# A nanobody against a Shewanella DUF469 family protein

Target, the DUF469 family protein from Shewanella: MAQYYACKKSLIVTFRRKVMKLDKIDNKSKRLRKKLYLGEFAVFGFQLQCQLSCTTDSQYDAFTDELFVFLEAQQLCTVCGASKGRCDAIVLPEARYGAPEASAIAALKTWLENHSMVSEPMLGELQDLTYDEFEVV

Starting nanobody, numbered sequentially along its chain: QVQLQESGGGLVQAGGSLRLSCAASGTLSSSDNIGWYRQAPGKQREWVAGIYIFGLRRYADFVKGRFTISRDNAKNTVFLQMNSLKPEDTAVYYCNRLLFLSKVAYEPWGKGTQVTVSS

Folding the sequences together gives this model.
């Protein structure tokens, strides 16, 4: 049985979905923009989906461990699930603010394409983790 | 392993409201994806709503605007508030953990809670 994994518990709690008009951002203090992940303090990530040829729990565990090690080397982390022949994930920077670098995204795409257990890797567009909508499949 | 128990069903007149509860036997993380499904006699079980990581909530088109899913971490419970109920909402309602950002549920299923909406 696959498990969810998160690199930062506080990031998950902080990223509650919010509705906010952008014109109100301009009047917020730096402290408040940091707290609300607004403007220069936004955090971006992307969705990752792929098929896995895993058939046992240990194969799923091995895949997710390898993925975590690879992402850490790229200064990235993830919240993911791997089960029922698929992996679904959100990939985000290890840093509190900012976005994954394009080189890290490209490296991840290549790593997935070369992985013996992976087929059909799909990386989504960058999304604001606090304010944008994610796909649910 | 966390087990989930459905409750809160009953008989209600059309236009009425019910609140279903999905109580967990262990601690639910804010990263757990929890969904509600329903199954009417002779029909396949269908996804109704889900609550996901980052507070994301999603609803099937047939209930959008009438149902609200929510989570109370202190009570270790996920709720489905059902308003403006219609006879076609009559079904056994189930909750379950979902695969990450998915409408697909884990196995096994609980007993569910019966909702009956009279005309």
């Amino acid at each position: 049985m696959a498990q969810y994994y998160a690199c930062k518990k506080s990031l998950i709690v902080t990223f509650r979905r919010k509705v906010m008009k952008l014109d109100k951002i301009d009047n917020k203090s730096k402290r408040l923009r940091k707290k609300l992940y607004l403007g220069e303090f936004a955090v971006f990530g992307f969705q990752l989906q792929c098929q896995l040829s895993c058939t046992t729990d240990s194969q799923y565990d091995a895949f997710t461990d390898e993925l975590f090690v690879f992402l850490e080397a790229q200064q990235l982390c993830t919240v993911c699930g791997a089960s029922k022949g698929r992996c679904d994930a959100i990939v985000l920077p290890e840093a509190r603010y900012g976005a994954p670098e394009a080189s890290a995204i490209a490296a991840l795409k290549t790593w997935l394409e070369n992985h013996s257990m992976v087929s059909e890797p799909m990386l989504g567009e960058l999304q604001d983790l606090t304010y944008d909508e994610f796909e649910v499949v | 392993q966390v087990q989930l128990q459905e409750s809160g069903g009953g008989l209600v007149q059309a236009g009425g409201s019910l609140r279903l509860s999905c109580a967990a036997s262990g601690t639910l993380s804010s990263s757990d994806n929890i969904g509600w499904y329903r199954q009417a006699p002779g029909k396949q079980r269908e996804w109704v709503a889900g609550i996901y990581i980052f507070g994301l909530r999603r609803y099937a088109d047939f209930v959008k605007g009438r149902f609200t899913i929510s989570r109370d971490n202190a009570k270790n419970t996920v709720f489905l508030q059902m308003n403006s109920l219609k006879p076609e909402d009559t079904a056994v309602y189930y909750c379950n953990r979902l695969l990450f950002l998915s409408k697909v549920a884990y196995e096994p299923w609980g007993k569910g809670t019966q909702v009956t909406v009279s005309s």

All structures and binding effects here are predictions rather than measurements, and they may be mistaken.

## The CDR2 and CDR3 contacts

Q: What does L56Q/F100Y, in the nanobody's CDR2 and CDR3, do to binding?

A: Predicted affinity falls sharply. L56 rests on target R17, and F100 covers target Y4 and the strand residues V79–G81 and D88–I90. A hydroxyl may fit poorly there, but the variant has no reliable pose, and either substitution could be responsible.

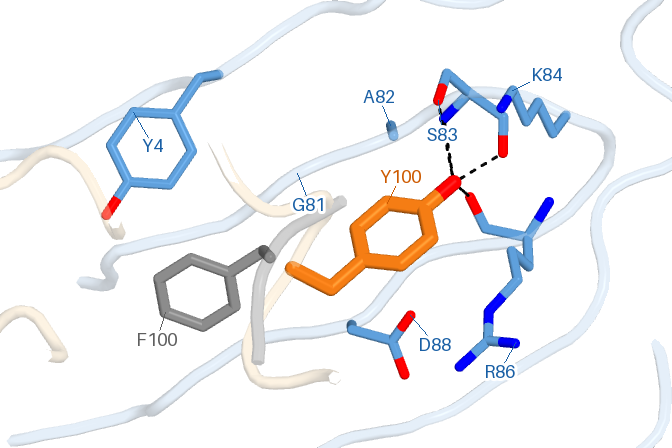
F100Y near target Y4, G81 and D88, with the old side chain gray, the new one orange and target residues blue. These views use one predicted model apiece and draw its polar contacts as dashes; the description keeps to bonds found in a majority of the models.

Q: How does L56Q/L98Y/K103F compare with the incumbent, still the starting design?

A: It is a large predicted loss. Besides altering the contact with target R17, it puts rings at L98, whose backbone hydrogen-bonds to target Y4, and K103, which grazes target V136 and V137. Crowding is possible, though the new contacts are uncertain.

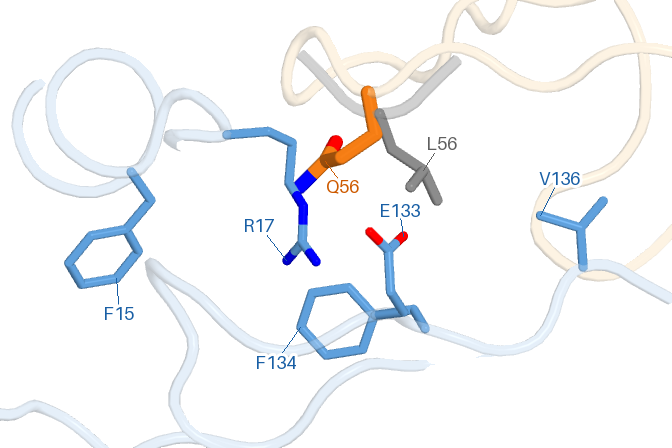
L56Q overlaid on the incumbent's pose, near target R17, F134 and V136.

Q: What follows from enlarging a side chain in each loop with F54W/L99F?

A: Predicted affinity falls. F54 lies against target F15 and I90, and L99 against target K84 and R86. The replacements stay hydrophobic, so shape may be the problem, but no dependable pose confirms it.

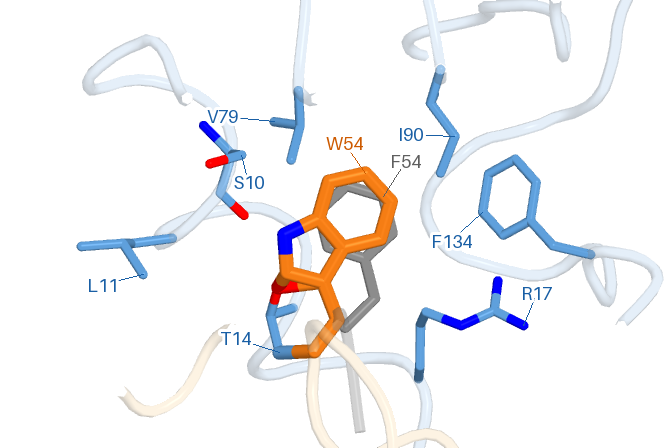
F54W near target L11, I90 and F134.

Q: What about S102N/A105L, both in CDR3?

A: The variant is predicted to bind much more weakly. S102 only brushes target R86, V136 and V137, while A105 bonds through its backbone to target K84. With the new pose unresolved, these modest contacts leave the loss unexplained.

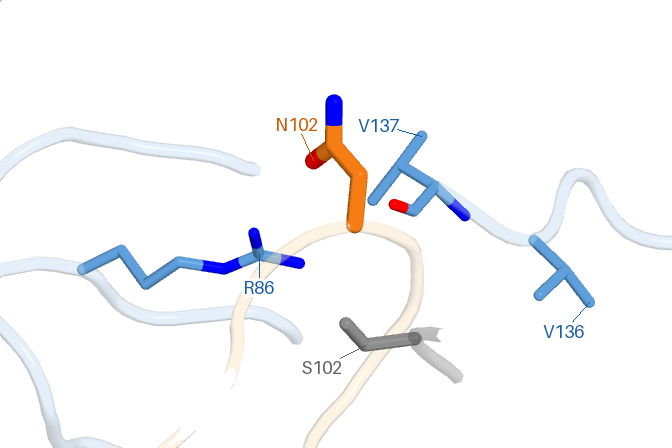
S102N overlaid on the incumbent's pose, near target R86, V136 and V137.

Q: How does F54A/L99K/A105L fare?

A: A large predicted loss results, with no clear pose. Alanine removes the ring that meets target F15 and I90, and lysine brings positive charge toward target K84 and R86. Lost packing and repulsion are both plausible, and A105L may contribute.

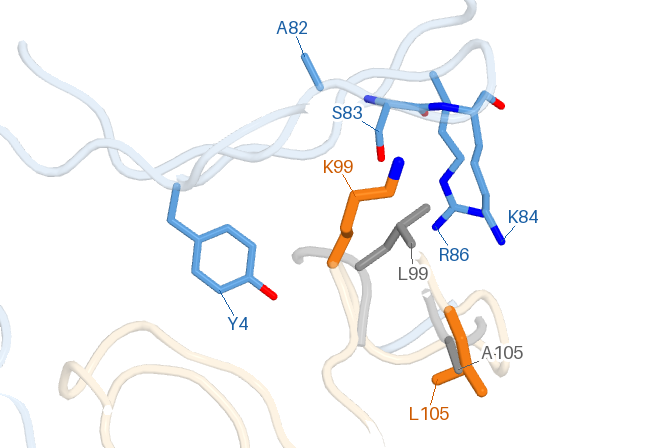
L99K/A105L overlaid on the incumbent's pose, near target K84 and R86.

Q: What is the effect of I53L/S102N?

A: Predicted affinity drops steeply. I53 in CDR2 only grazes target V79, and the new contacts cannot be assigned. S102N recurs in a losing variant, which casts suspicion on it without isolating its effect.

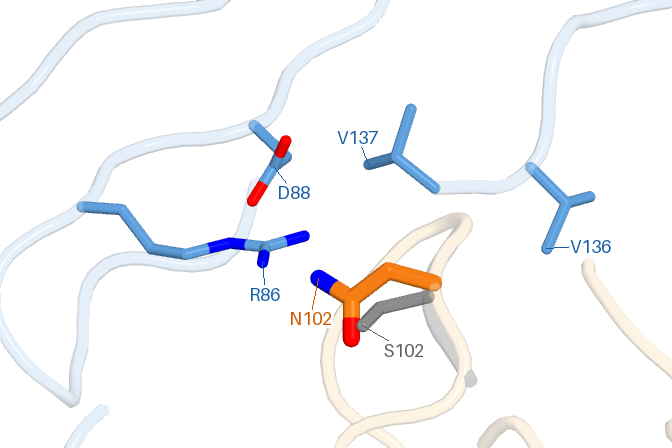
S102N overlaid on the incumbent's pose, near target R86, D88 and V137.

Q: What happens with F54I/F100L/L101E?

A: Much weaker binding is predicted. All three original residues touch target I90. Removing two rings and adding a charge probably disrupts this hydrophobic cluster, although the resulting arrangement is uncertain.

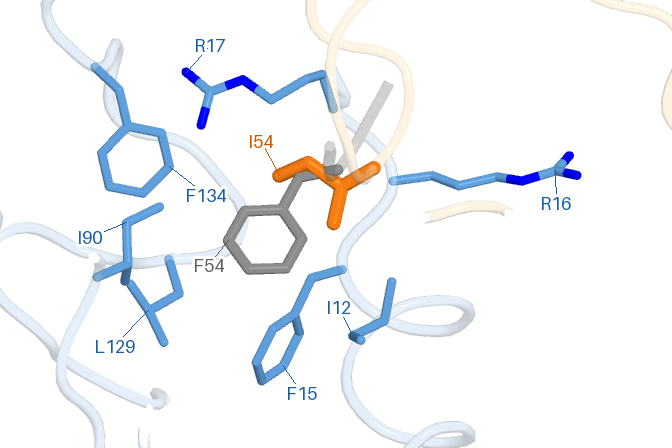
F54I overlaid on the incumbent's pose, near target F15, I90 and L129.

Q: What does replacing two leucines through L56Q/L101A do?

A: It brings a large predicted loss and no trustworthy pose. L101 contacts target I90 and pairs backbone to backbone with target V137. Alanine could keep that hydrogen bond but offers less packing surface, while glutamine makes position 56 more polar.

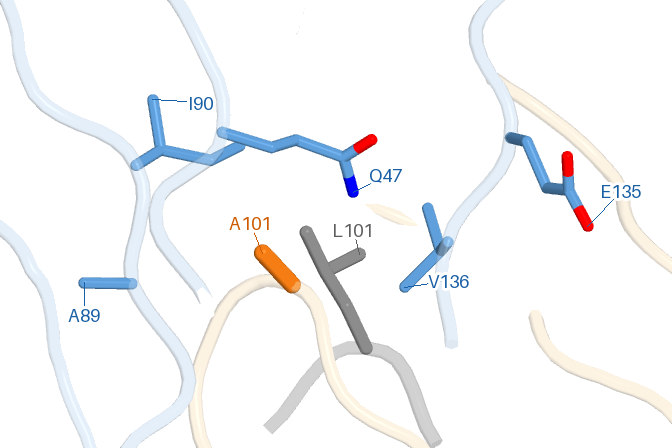
L101A near target Q47, I90 and V136.

Q: How does I53L/Y106A compare?

A: Predicted affinity falls a long way. Y106 in CDR3 leans on target M1 and S83, which alanine would struggle to reach. The pose is unsettled, however, and I53L may share the blame.

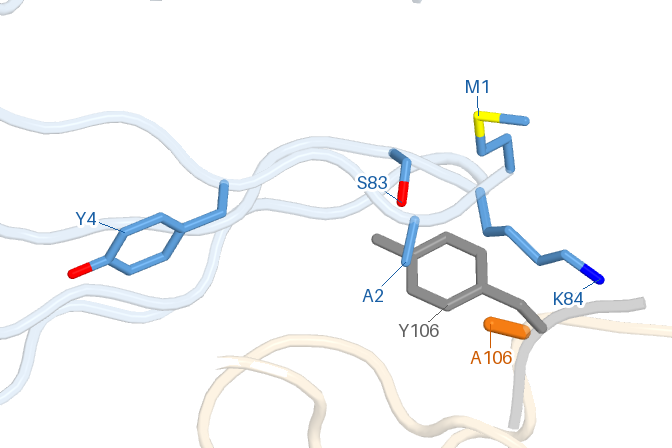
Y106A near target M1, A2 and S83.

Q: What comes of placing arginines in CDR3 with F100R/K103R?

A: The predicted loss is large. K103R preserves charge, whereas F100R puts a flexible cation where a ring covers the target's strands. F100R is thus the likelier cause, an inference made without a reliable new pose.

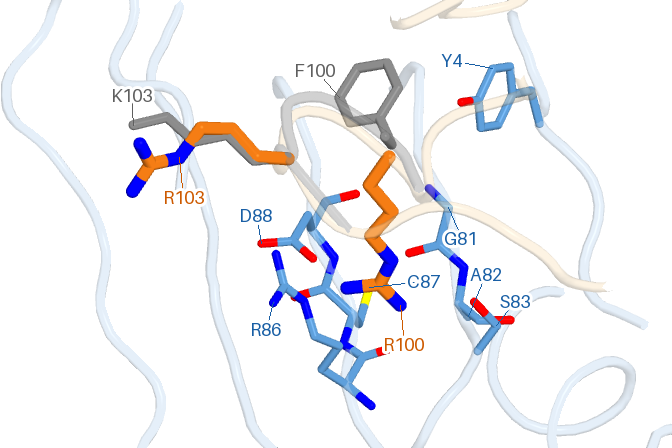
F100R/K103R overlaid on the incumbent's pose, near target G81, R86 and D88.

## Around target Y4

Q: What does N33L/I53Y/A105D, spanning all three CDRs, do?

A: It is predicted to bind far more weakly. Leucine cannot supply a side-chain hydrogen bond like that from N33 to target Y4, and tyrosine adds bulk near target V79. With A105D also present and the pose uncertain, the causes cannot be separated.

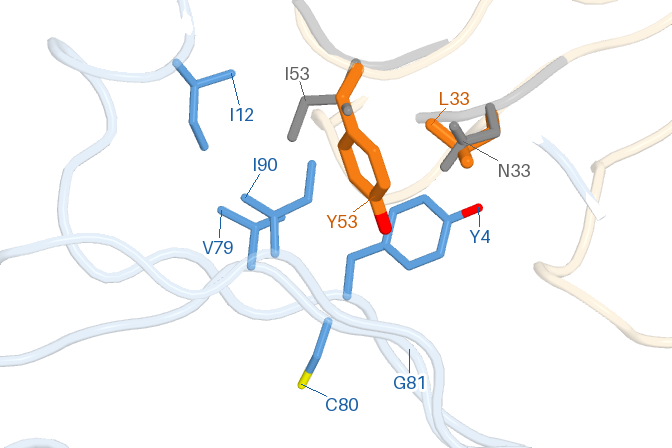
N33L/I53Y overlaid on the incumbent's pose, near target Y4, V79 and I90.

Q: And N33S/L98I/F100Y?

A: Predicted affinity falls sharply, leaving no well-defined pose. All three original residues contact target Y4, so small changes may add up. Both variants containing F100Y lose heavily, hinting that even an added hydroxyl is unwelcome.

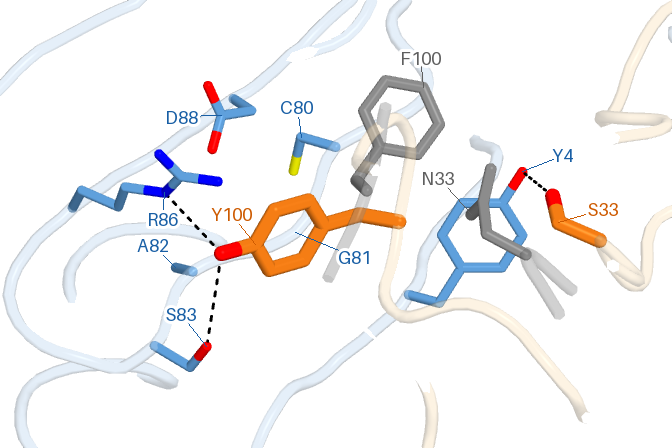
N33S/F100Y near target Y4, G81 and D88.

## Along the target's C-terminal tail

Q: How does L56F/R57T in CDR2 fare?

A: Predicted affinity rises, and this variant becomes the incumbent. F56 keeps the contact with target R17 and also reaches target F134 and V136, nonpolar partners that suit a broad ring. Position 57 makes no steady contact before or after, so F56 is the likelier contributor, though it is not tested alone. Elsewhere, K103 settles against target V136, and A105 loses its bond to target K84.

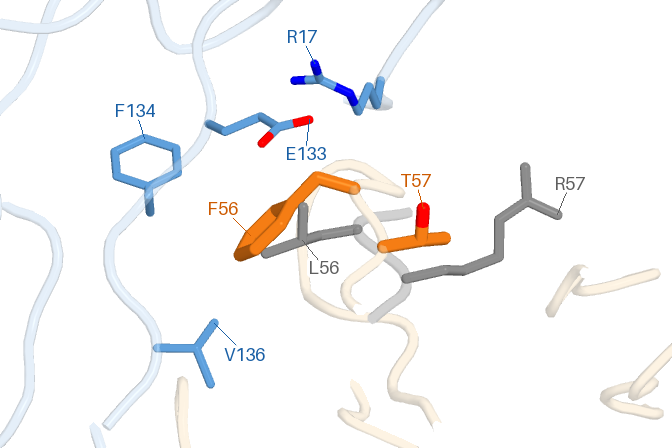
L56F/R57T with target R17, E133, F134 and V136.

Q: What does adding G55F/L101S to this incumbent do?

A: It causes a large predicted loss, with no dependable pose. Serine removes the hydrophobic side chain that meets target I90. G55 has no steady target contact, but replacing glycine could strain the CDR2 loop.

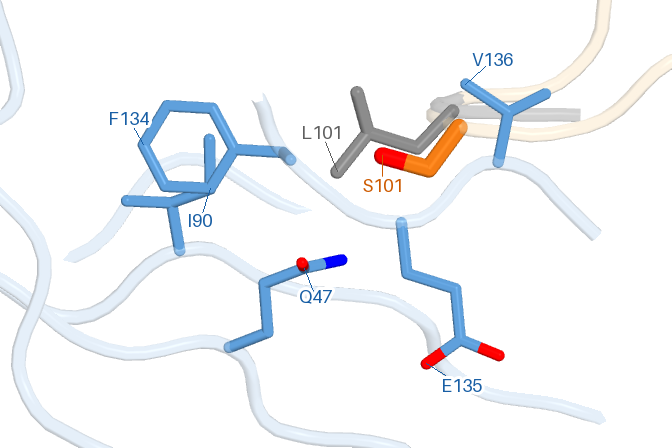
L101S overlaid on the incumbent's pose, near target Q47, I90 and V136.

## The flanks of the interface

Q: What is the effect of S30Y/I53V, in CDR1 and CDR2?

A: It is a predicted gain, and both substitutions carry forward. S30 has no steady partner, whereas Y30 reaches target loop residues I12 and V13. V53 only skims target V79 and I90, where I53 sat against V79. Packing also lapses between F54 and target F134, and between R58 and target V136. The tyrosine's new nonpolar contacts may outweigh these losses.

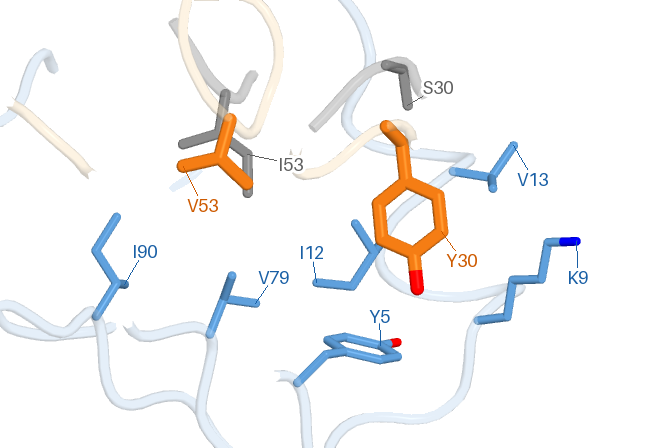
S30Y/I53V with target I12, V13, V79 and I90.

Q: What happens with Y52F/K103R/V104E?

A: The variant is predicted to bind more tightly and replaces the incumbent. V104 has no steady contact, but E104 forms salt bridges with target K84 and R86. F52 retains the packing on target V136, R103 retains the backbone bond to target V137, and F54 regains target F134. Charge pairing is the most evident explanation, though no variant isolates it.

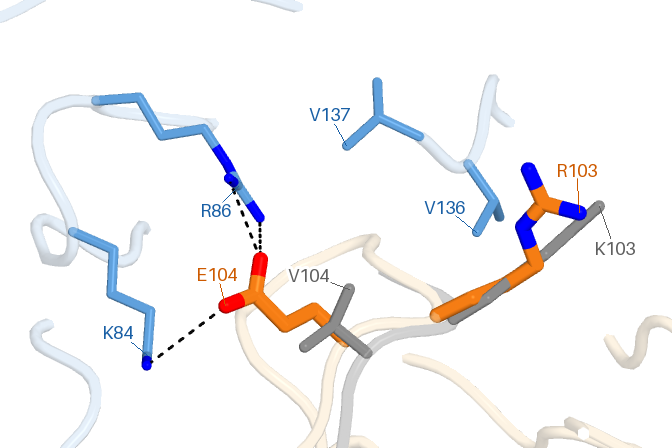
K103R/V104E with target K84, R86, V136 and V137.

Q: How does S29D/V53L compare?

A: Predicted affinity falls sharply, so the incumbent stays. L53 presses more closely on target V79, F54 loses target L129, and position 29 still has no steady contact. These changes hardly explain the size of the loss. Leucine may displace its neighbour, but the new aspartate could matter too.

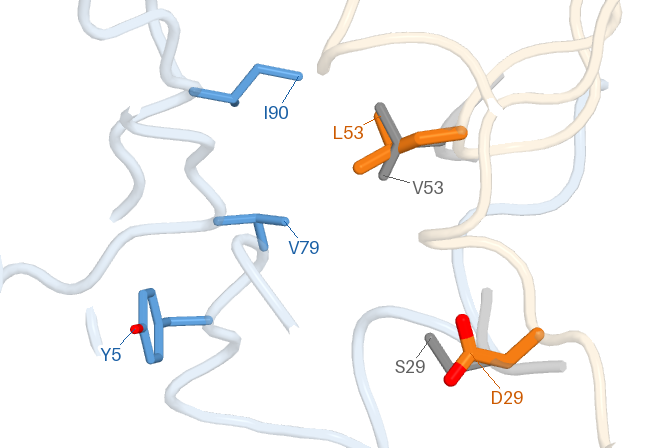
S29D/V53L with target Y5, V79 and I90.

## The whole interface

The best design carries S30Y/Y52F/I53V/L56F/R57T/K103R/V104E. It shows a large predicted gain over the start, and its interface is modelled with moderate confidence.

Final nanobody: QVQLQESGGGLVQAGGSLRLSCAASGTLSYSDNIGWYRQAPGKQREWVAGIFVFGFTRYADFVKGRFTISRDNAKNTVFLQMNSLKPEDTAVYYCNRLLFLSREAYEPWGKGTQVTVSS

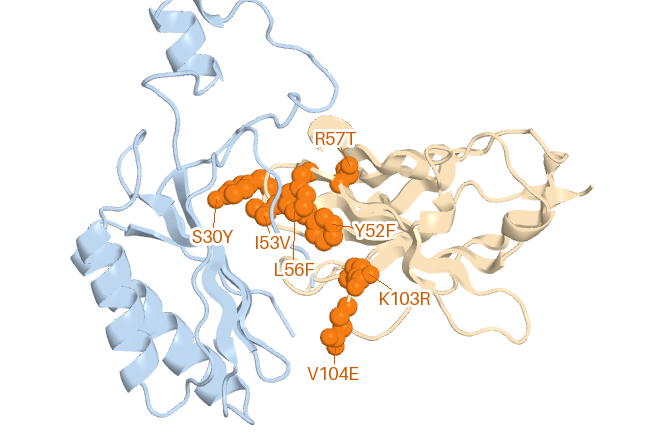
The final complex, with the target pale blue, the nanobody pale orange and side chains that differ from the start as orange spheres.

The predictions favor a hydrophobic core of F54, F100 and L101 around target I90, with F100 spread across the neighbouring strands. Along the target's tail, they favor aromatic rings at binder positions 52 and 56, R58 paired with target E133, and backbone hydrogen bonds from positions 101 and 103 to target V137. On the flanks, they favor an acidic residue at 104 facing target K84 and R86, a small S102 bonding to target R86, Y106 against target M1 and A2, and Y30 on the target's L11–V13 stretch, where it touches L11 in the final model.

The predictions argue against replacing F54 or F100, shrinking L101 or making it polar, and placing leucine at 53, glutamine at 56 or asparagine at 102. Each of these warnings rests on substitutions made in combination, so it is less certain for any one of them alone.